Q: The target is a MIP18 family-like domain-containing protein: MKTTEEKIREALKKVIDPELGVSIVDLGLIYDVRYEAGEAEIEMTLTSPGCPLAPVIDKKVREAMEEVPEVKNVTVDLVWDPPWSKEAMSEELRAELGID

The starting minibinder is: SRAARRERFREALGRRVAARAREVFGDDADAIRLMESAMLRLADILLQLSPGLSLDAIRRKVMAFGEKRMAEVKRELQ

The predicted pose of the binder on its target:
């Protein structure tokens, strides 16, 4: 039996960075997921503060949350501390991209 | 300086990426722009986060990524 948080995290895995073609979860962009009584809070970052993809990724995250019926409202909190780093990526993705 | 050398590298890589993307996508400006942005973003990540890599190694990794990604994007457009 999956919790609502687990369902949210699974839906987020389907959100693809359109440039790199990989999941935002594998990139390590999701810092925290909180769920309470229909309210989902997603704390996340981007690979750089000036990333022009912020609006596209925000839209895709919100669309992904529509696939989780328990979620009535979504807050996406874009944060820069800690700054994103390569260690946030999965080991498989780092190897695929040649990042060591 | 190191910063100037990195900027010249990035500019030259950008021209190479654009030329290759045009070979694959022709007049599809959106696809070309997507590939330029994606490949240069990976280059920036490697420049910043993999200091042990030479510029030549970075170029090779970015171009290899780009070939795979362009094939994926082309399939998605069909």
């Amino acid at each position: 039996m999956k919790t609502t948080e687990e369902k949210i995290r699974e839906a987020l895995k389907k959100v693809i960075d359109p440039e790199l073609g990989v999941s935002i979860v594998d990139l390590g962009l999701i810092y925290d997921v909180r769920y309470e009584a229909g309210e989902a809070e997603i704390e996340m970052t981007l690979t750089s503060p000036g990333c022009p993809l912020a609006p596209v990724i925000d839209k895709k995250v919100r669309e992904a949350m529509e696939e989780v019926p328990e979620v009535k409202n979504v807050t996406v909190d874009l944060v820069w501390d800690p700054p994103w780093s390569k260690e946030a990526m999965s080991e498989e993705l780092r190897a695929e991209l040649g990042i060591d | 300086s190191r910063a100037a050398r990195r900027e010249r590298f990035r500019e030259a890589l950008g021209r190479r990426v654009a030329a290759r993307a045009r070979e694959v996508f022709g007049d599809d400006a959106d696809a070309i722009r997507l590939m330029e942005s994606a490949m240069l973003r990976l280059a920036d990540i490697l420049l910043q986060l993999s200091p042990g890599l030479s510029l030549d190694a970075i170029r090779r990794k970015v171009m290899a990524f780009g070939e795979k990604r362009m094939a994926e994007v082309k399939r998605e457009l069909q």

Where do they meet?

A: Binder helices 2 and 3 cover the target's D17–G21 loop, with its acidic D17 and E19 and hydrophobic L20. They also reach target T47, W84, K86 and E96–I99. Every structure and binding outcome here comes from computation rather than experiment.

Q: How does binding respond to the binder edits S37->T/F65->P/R69->L?

A: Predicted binding is greatly impaired, with no reliable placement. Originally, S37 hydrogen-bonds to target E19, F65 rests against target L20 and L97, and R69 hydrogen-bonds to the target's P18 and E19 backbone. Proline may disrupt helix 3, and leucine cannot replace arginine's hydrogen bonds.

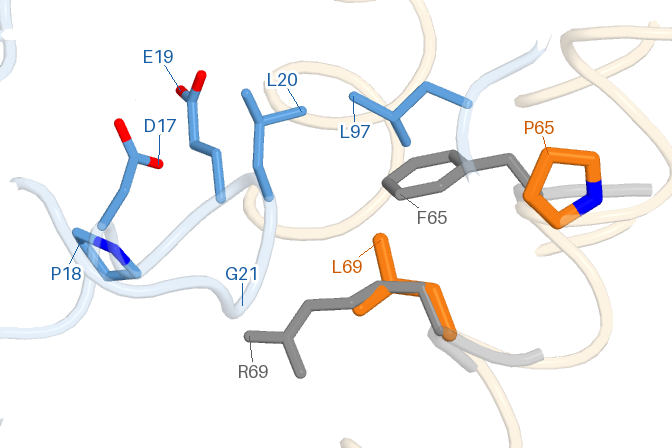
R69->L/F65->P by target P18, E19, L20 and L97, with old side chains gray, new ones orange and target residues blue. Dashes in these pictures mark polar contacts in a single prediction; a bond that most other predictions lack is treated as absent in the text.

Q: Is L34->F expected to enhance or reduce affinity?

A: It is expected to enhance it greatly, giving the best design so far. Both side chains lie against target E19, and the ring may cover it better. Nearby contacts also shift: binder L42 gains target L20 as binder R41 loses it, and binder F65 reaches target E96.

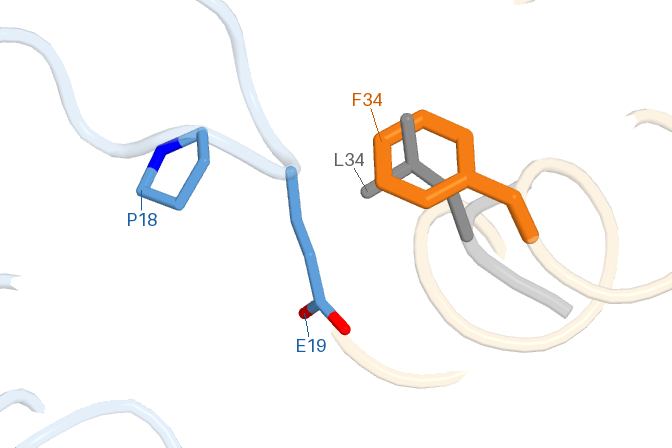
L34->F beside target P18 and E19.

Q: Will Q48->R let the binder engage more strongly?

A: No, about as strongly in the prediction, so it is set aside. Glutamine has no lasting contact, while arginine hydrogen-bonds to the target's T47 backbone, without evident benefit.

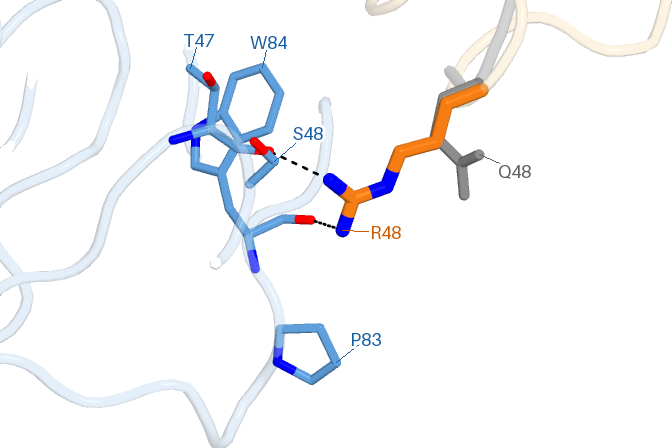
Q48->R near target T47, S48 and W84.

Q: Is the binder improved by R41->S/L49->V/F65->R/K68->E?

A: It appears not; modelled binding worsens sharply and the pose is uncertain. The edits remove R41's salt bridges to target D17 and E19, and reverse the charge facing target E96. They also alter hydrophobic residues facing target W84 and L20. Any of these could contribute.

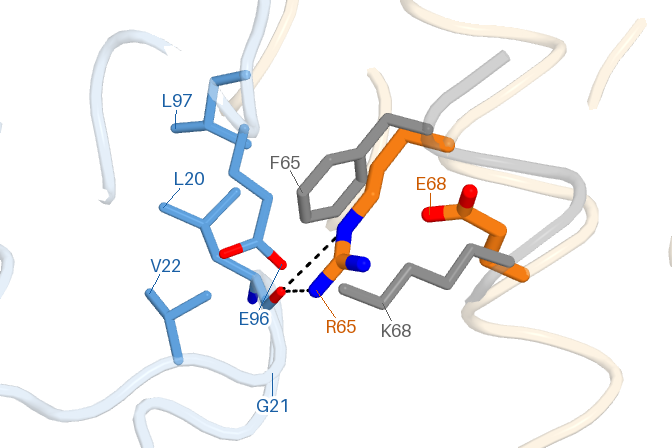
F65->R/K68->E near target L20, E96 and L97.

Q: What is the outcome of M39->A/L42->V/K61->M/R69->D?

A: Severely impaired predicted binding, without a dependable pose. Aspartate in place of R69 may be repelled by the target's acidic loop, and valine may fall short of target L20 and L97, which L42 reaches.

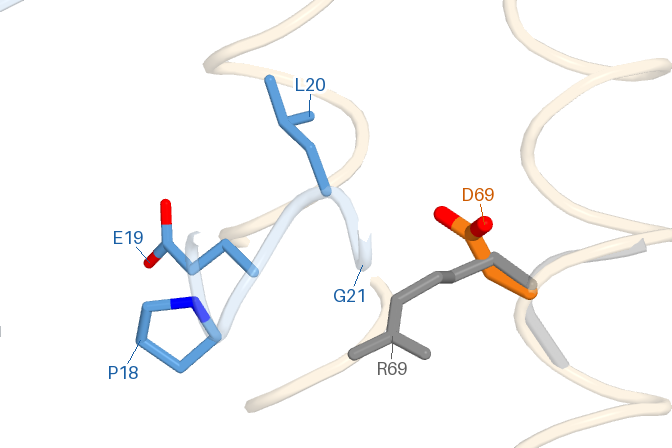
R69->D beside target P18 through G21.

Q: Should Q48->R/K61->N/E72->Q raise or lower affinity?

A: It is expected to raise it, and all three edits carry forward. R48 again bonds to the target's T47 backbone, position 61 shifts its hydrogen bond from the backbone of target G98 to that of L97, and Q72 grazes target G21. Since Q48->R alone is neutral, the other edits or the combination probably matter.

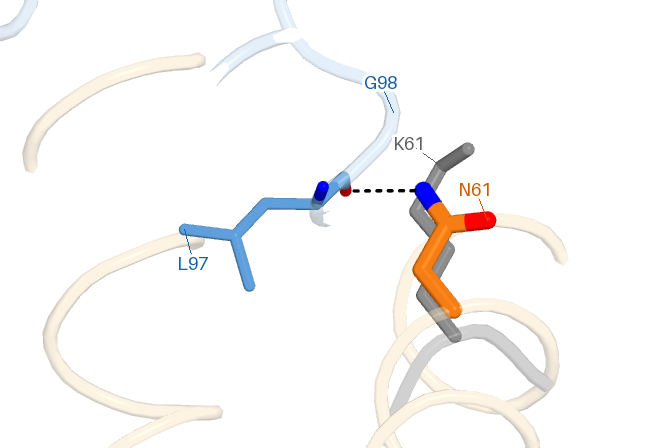
K61->N beside target L97 and G98.

Q: Will A38->R strengthen engagement?

A: No, it is predicted to be far weaker, with no settled placement. A38 in helix 2 sits against target E19. Arginine would complement that charge, but probably lacks room.

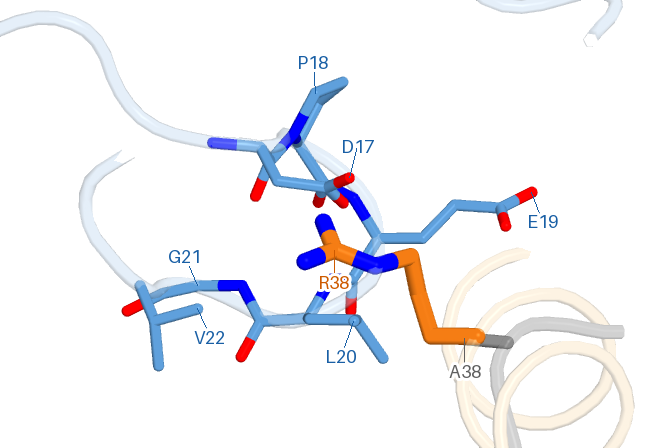
A38->R by the target's D17–V22 loop.

Q: Does E7->A/L46->I/I58->V/N61->R improve the binder?

A: It appears not; computed binding hardly changes, and none is kept. R61 bonds to the backbone of target G98 as well as L97, but I46 only brushes target I99, which leucine contacts more fully. These effects may cancel. Binder positions 7 and 58 make no lasting target contact.

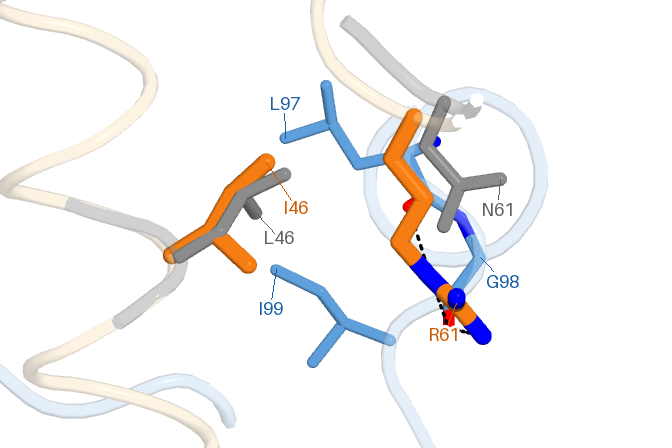
N61->R/L46->I near target L97, G98 and I99.

Q: How would you characterise I45->T/K68->R/R69->S?

A: Binding is heavily impaired in the model, and the pose is unresolved. Threonine offers less hydrophobic surface where I45 meets target T47 and W84, and serine is probably too short for R69's backbone bonds. K68->R preserves the charge facing target E96.

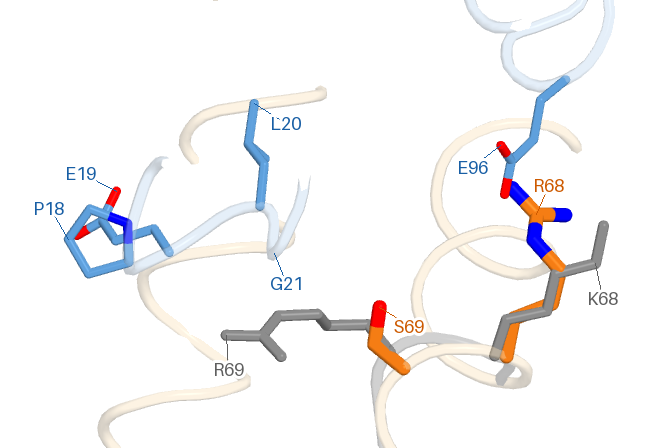
R69->S/K68->R near target P18, E19 and E96.

Q: Is A38->I likely to be affinity-enhancing or affinity-reducing?

A: It is expected to be strongly reducing, with no trustworthy pose. Charged and hydrophobic replacements both fare badly, suggesting that the space against target E19 needs a small residue.

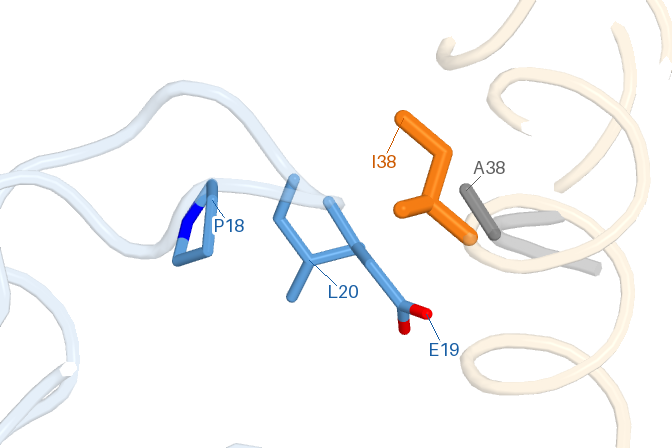
A38->I beside target P18, E19 and L20.

Q: Will D28->N/L46->I/L53->S/N61->R make the binder hold more tightly?

A: No, about as tightly by prediction, so the best design so far stands. Position 46 trades target I99 for L97, and position 61 moves its backbone bond from target L97 to G98. Binder loop positions 28 and 53 have little or no target contact either way.

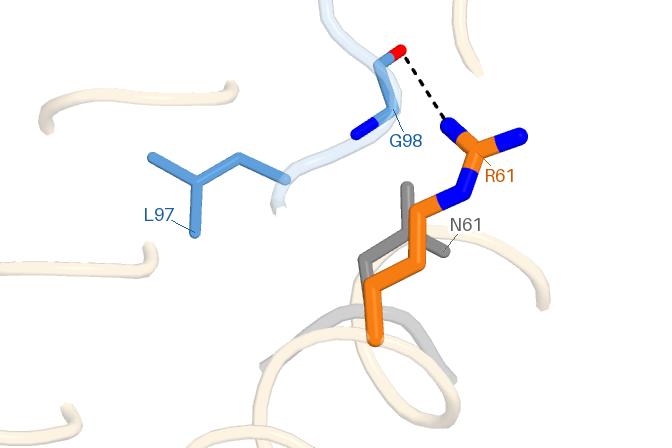
N61->R beside target L97 and G98.

Q: Is A38->R/I45->L/L46->F/R69->Q an improvement?

A: It appears not; predicted binding is much worse and the placement unclear. A38->R is damaging alone and may suffice, so little can be learned about the edits facing target W84, I99 and the loop backbone.

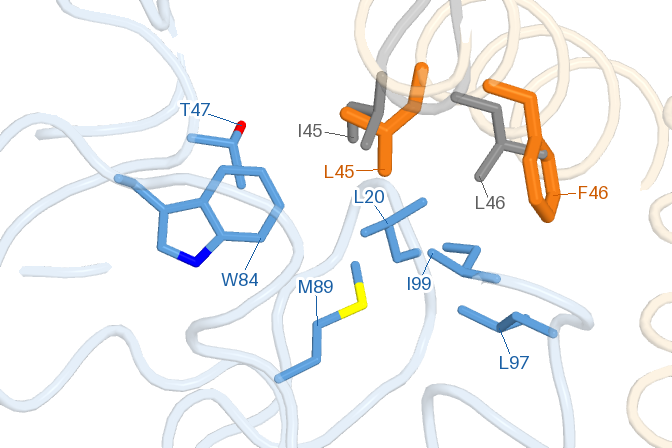
I45->L/L46->F near target T47, W84, L97 and I99.

Q: What happens with R41->F/L53->I/F65->L/R69->V?

A: Modelled binding is greatly impaired, leaving no convincing pose. Nonpolar side chains cannot reproduce R41's salt bridges or R69's hydrogen bonds to the acidic loop. Leucine may also cover target L20, V22 and L97 less well than F65.

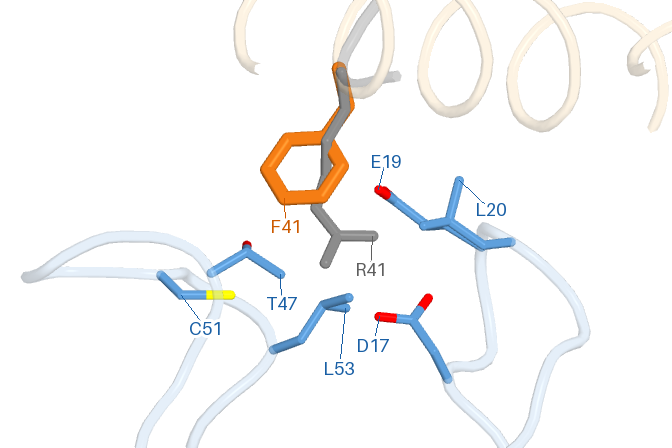
R41->F near target D17, E19 and T47.

Q: Would L42->I/I45->L/F65->N enhance or reduce affinity?

A: A large reduction is expected, and the binder cannot be placed reliably. The original residues cover target L20, W84 and L97. Polar asparagine probably suits that surface poorly, though the two shape changes could also matter.

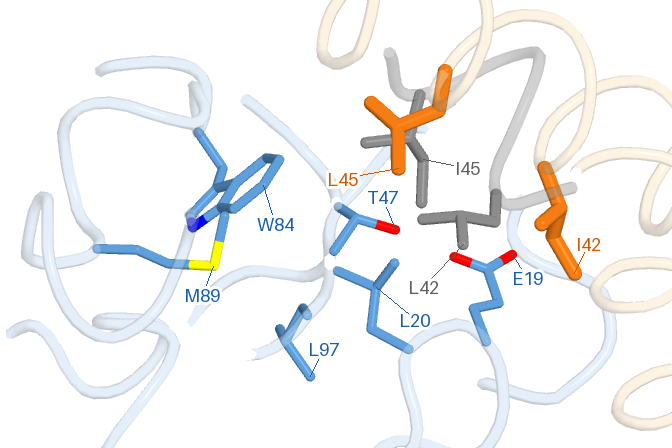
I45->L/L42->I near target L20, W84 and L97.

Q: Will A12->S/S37->H/S50->D/I58->V give stronger engagement?

A: Yes, stronger in the prediction, and this variant becomes the best design so far. Both original serines only skim the target. Now H37 hydrogen-bonds to target E19, while D50, in a binder loop, forms a salt bridge with target K86 and leans on target I99. Positions 12 and 58 lack steady target contacts, so the new polar pairings are plausible causes, though neither is isolated.

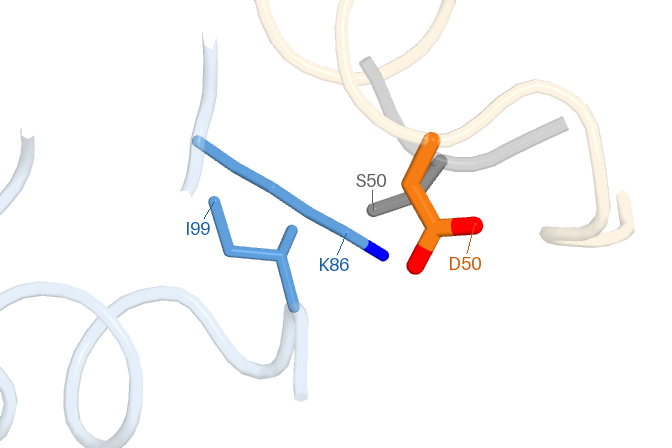
S50->D beside target K86 and I99.

Q: Is the binder improved by D50->T?

A: It appears not; predicted binding is about level, so D50 stays. Threonine touches target K86 and I99 without the salt bridge, suggesting that the charge is dispensable.

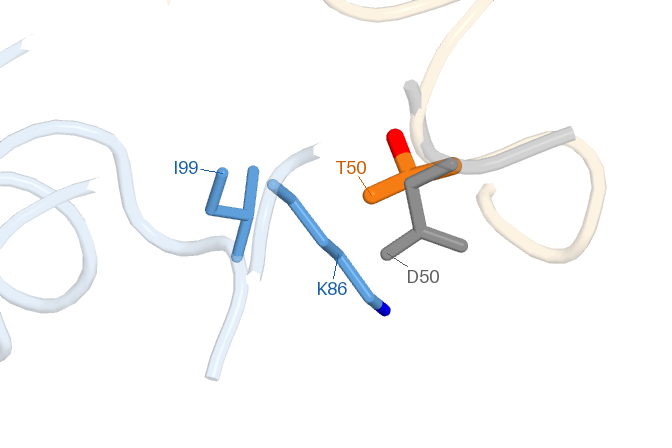
D50->T beside target K86 and I99.

Q: Which design is best overall?

A: The one carrying A12->S/L34->F/S37->H/Q48->R/S50->D/I58->V/K61->N/E72->Q. It has a confidently modelled interface and is predicted to bind far better than the start: SRAARRERFRESLGRRVAARAREVFGDDADAIRFMEHAMLRLADILLRLDPGLSLDAVRRNVMAFGEKRMAQVKRELQ

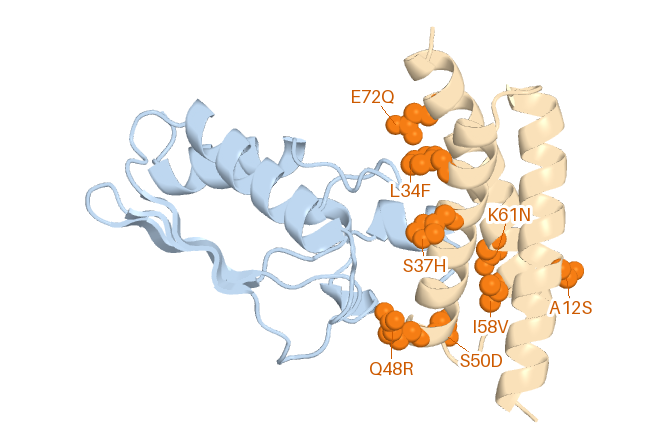
The final complex, with the target pale blue, the binder pale orange and side chains that differ from the start as orange spheres.

Q: What does this target want from a binder?

A: The predictions favor surrounding target E19 with an aromatic F34, a small A38 and a hydrogen-bonding H37, while R41 pairs with the loop's acids and R69 bonds to its backbone. Of these, only positions 34 and 38 are tested alone.

They also favor hydrophobic L42, L46 and F65 over the target's L20 and L97 patch, and I45 and L49 against target W84. Binder positions 48, 50 and 61 accept several polar side chains. They disfavor bulk at position 38, and every combination that replaces R41, I45, F65 or R69.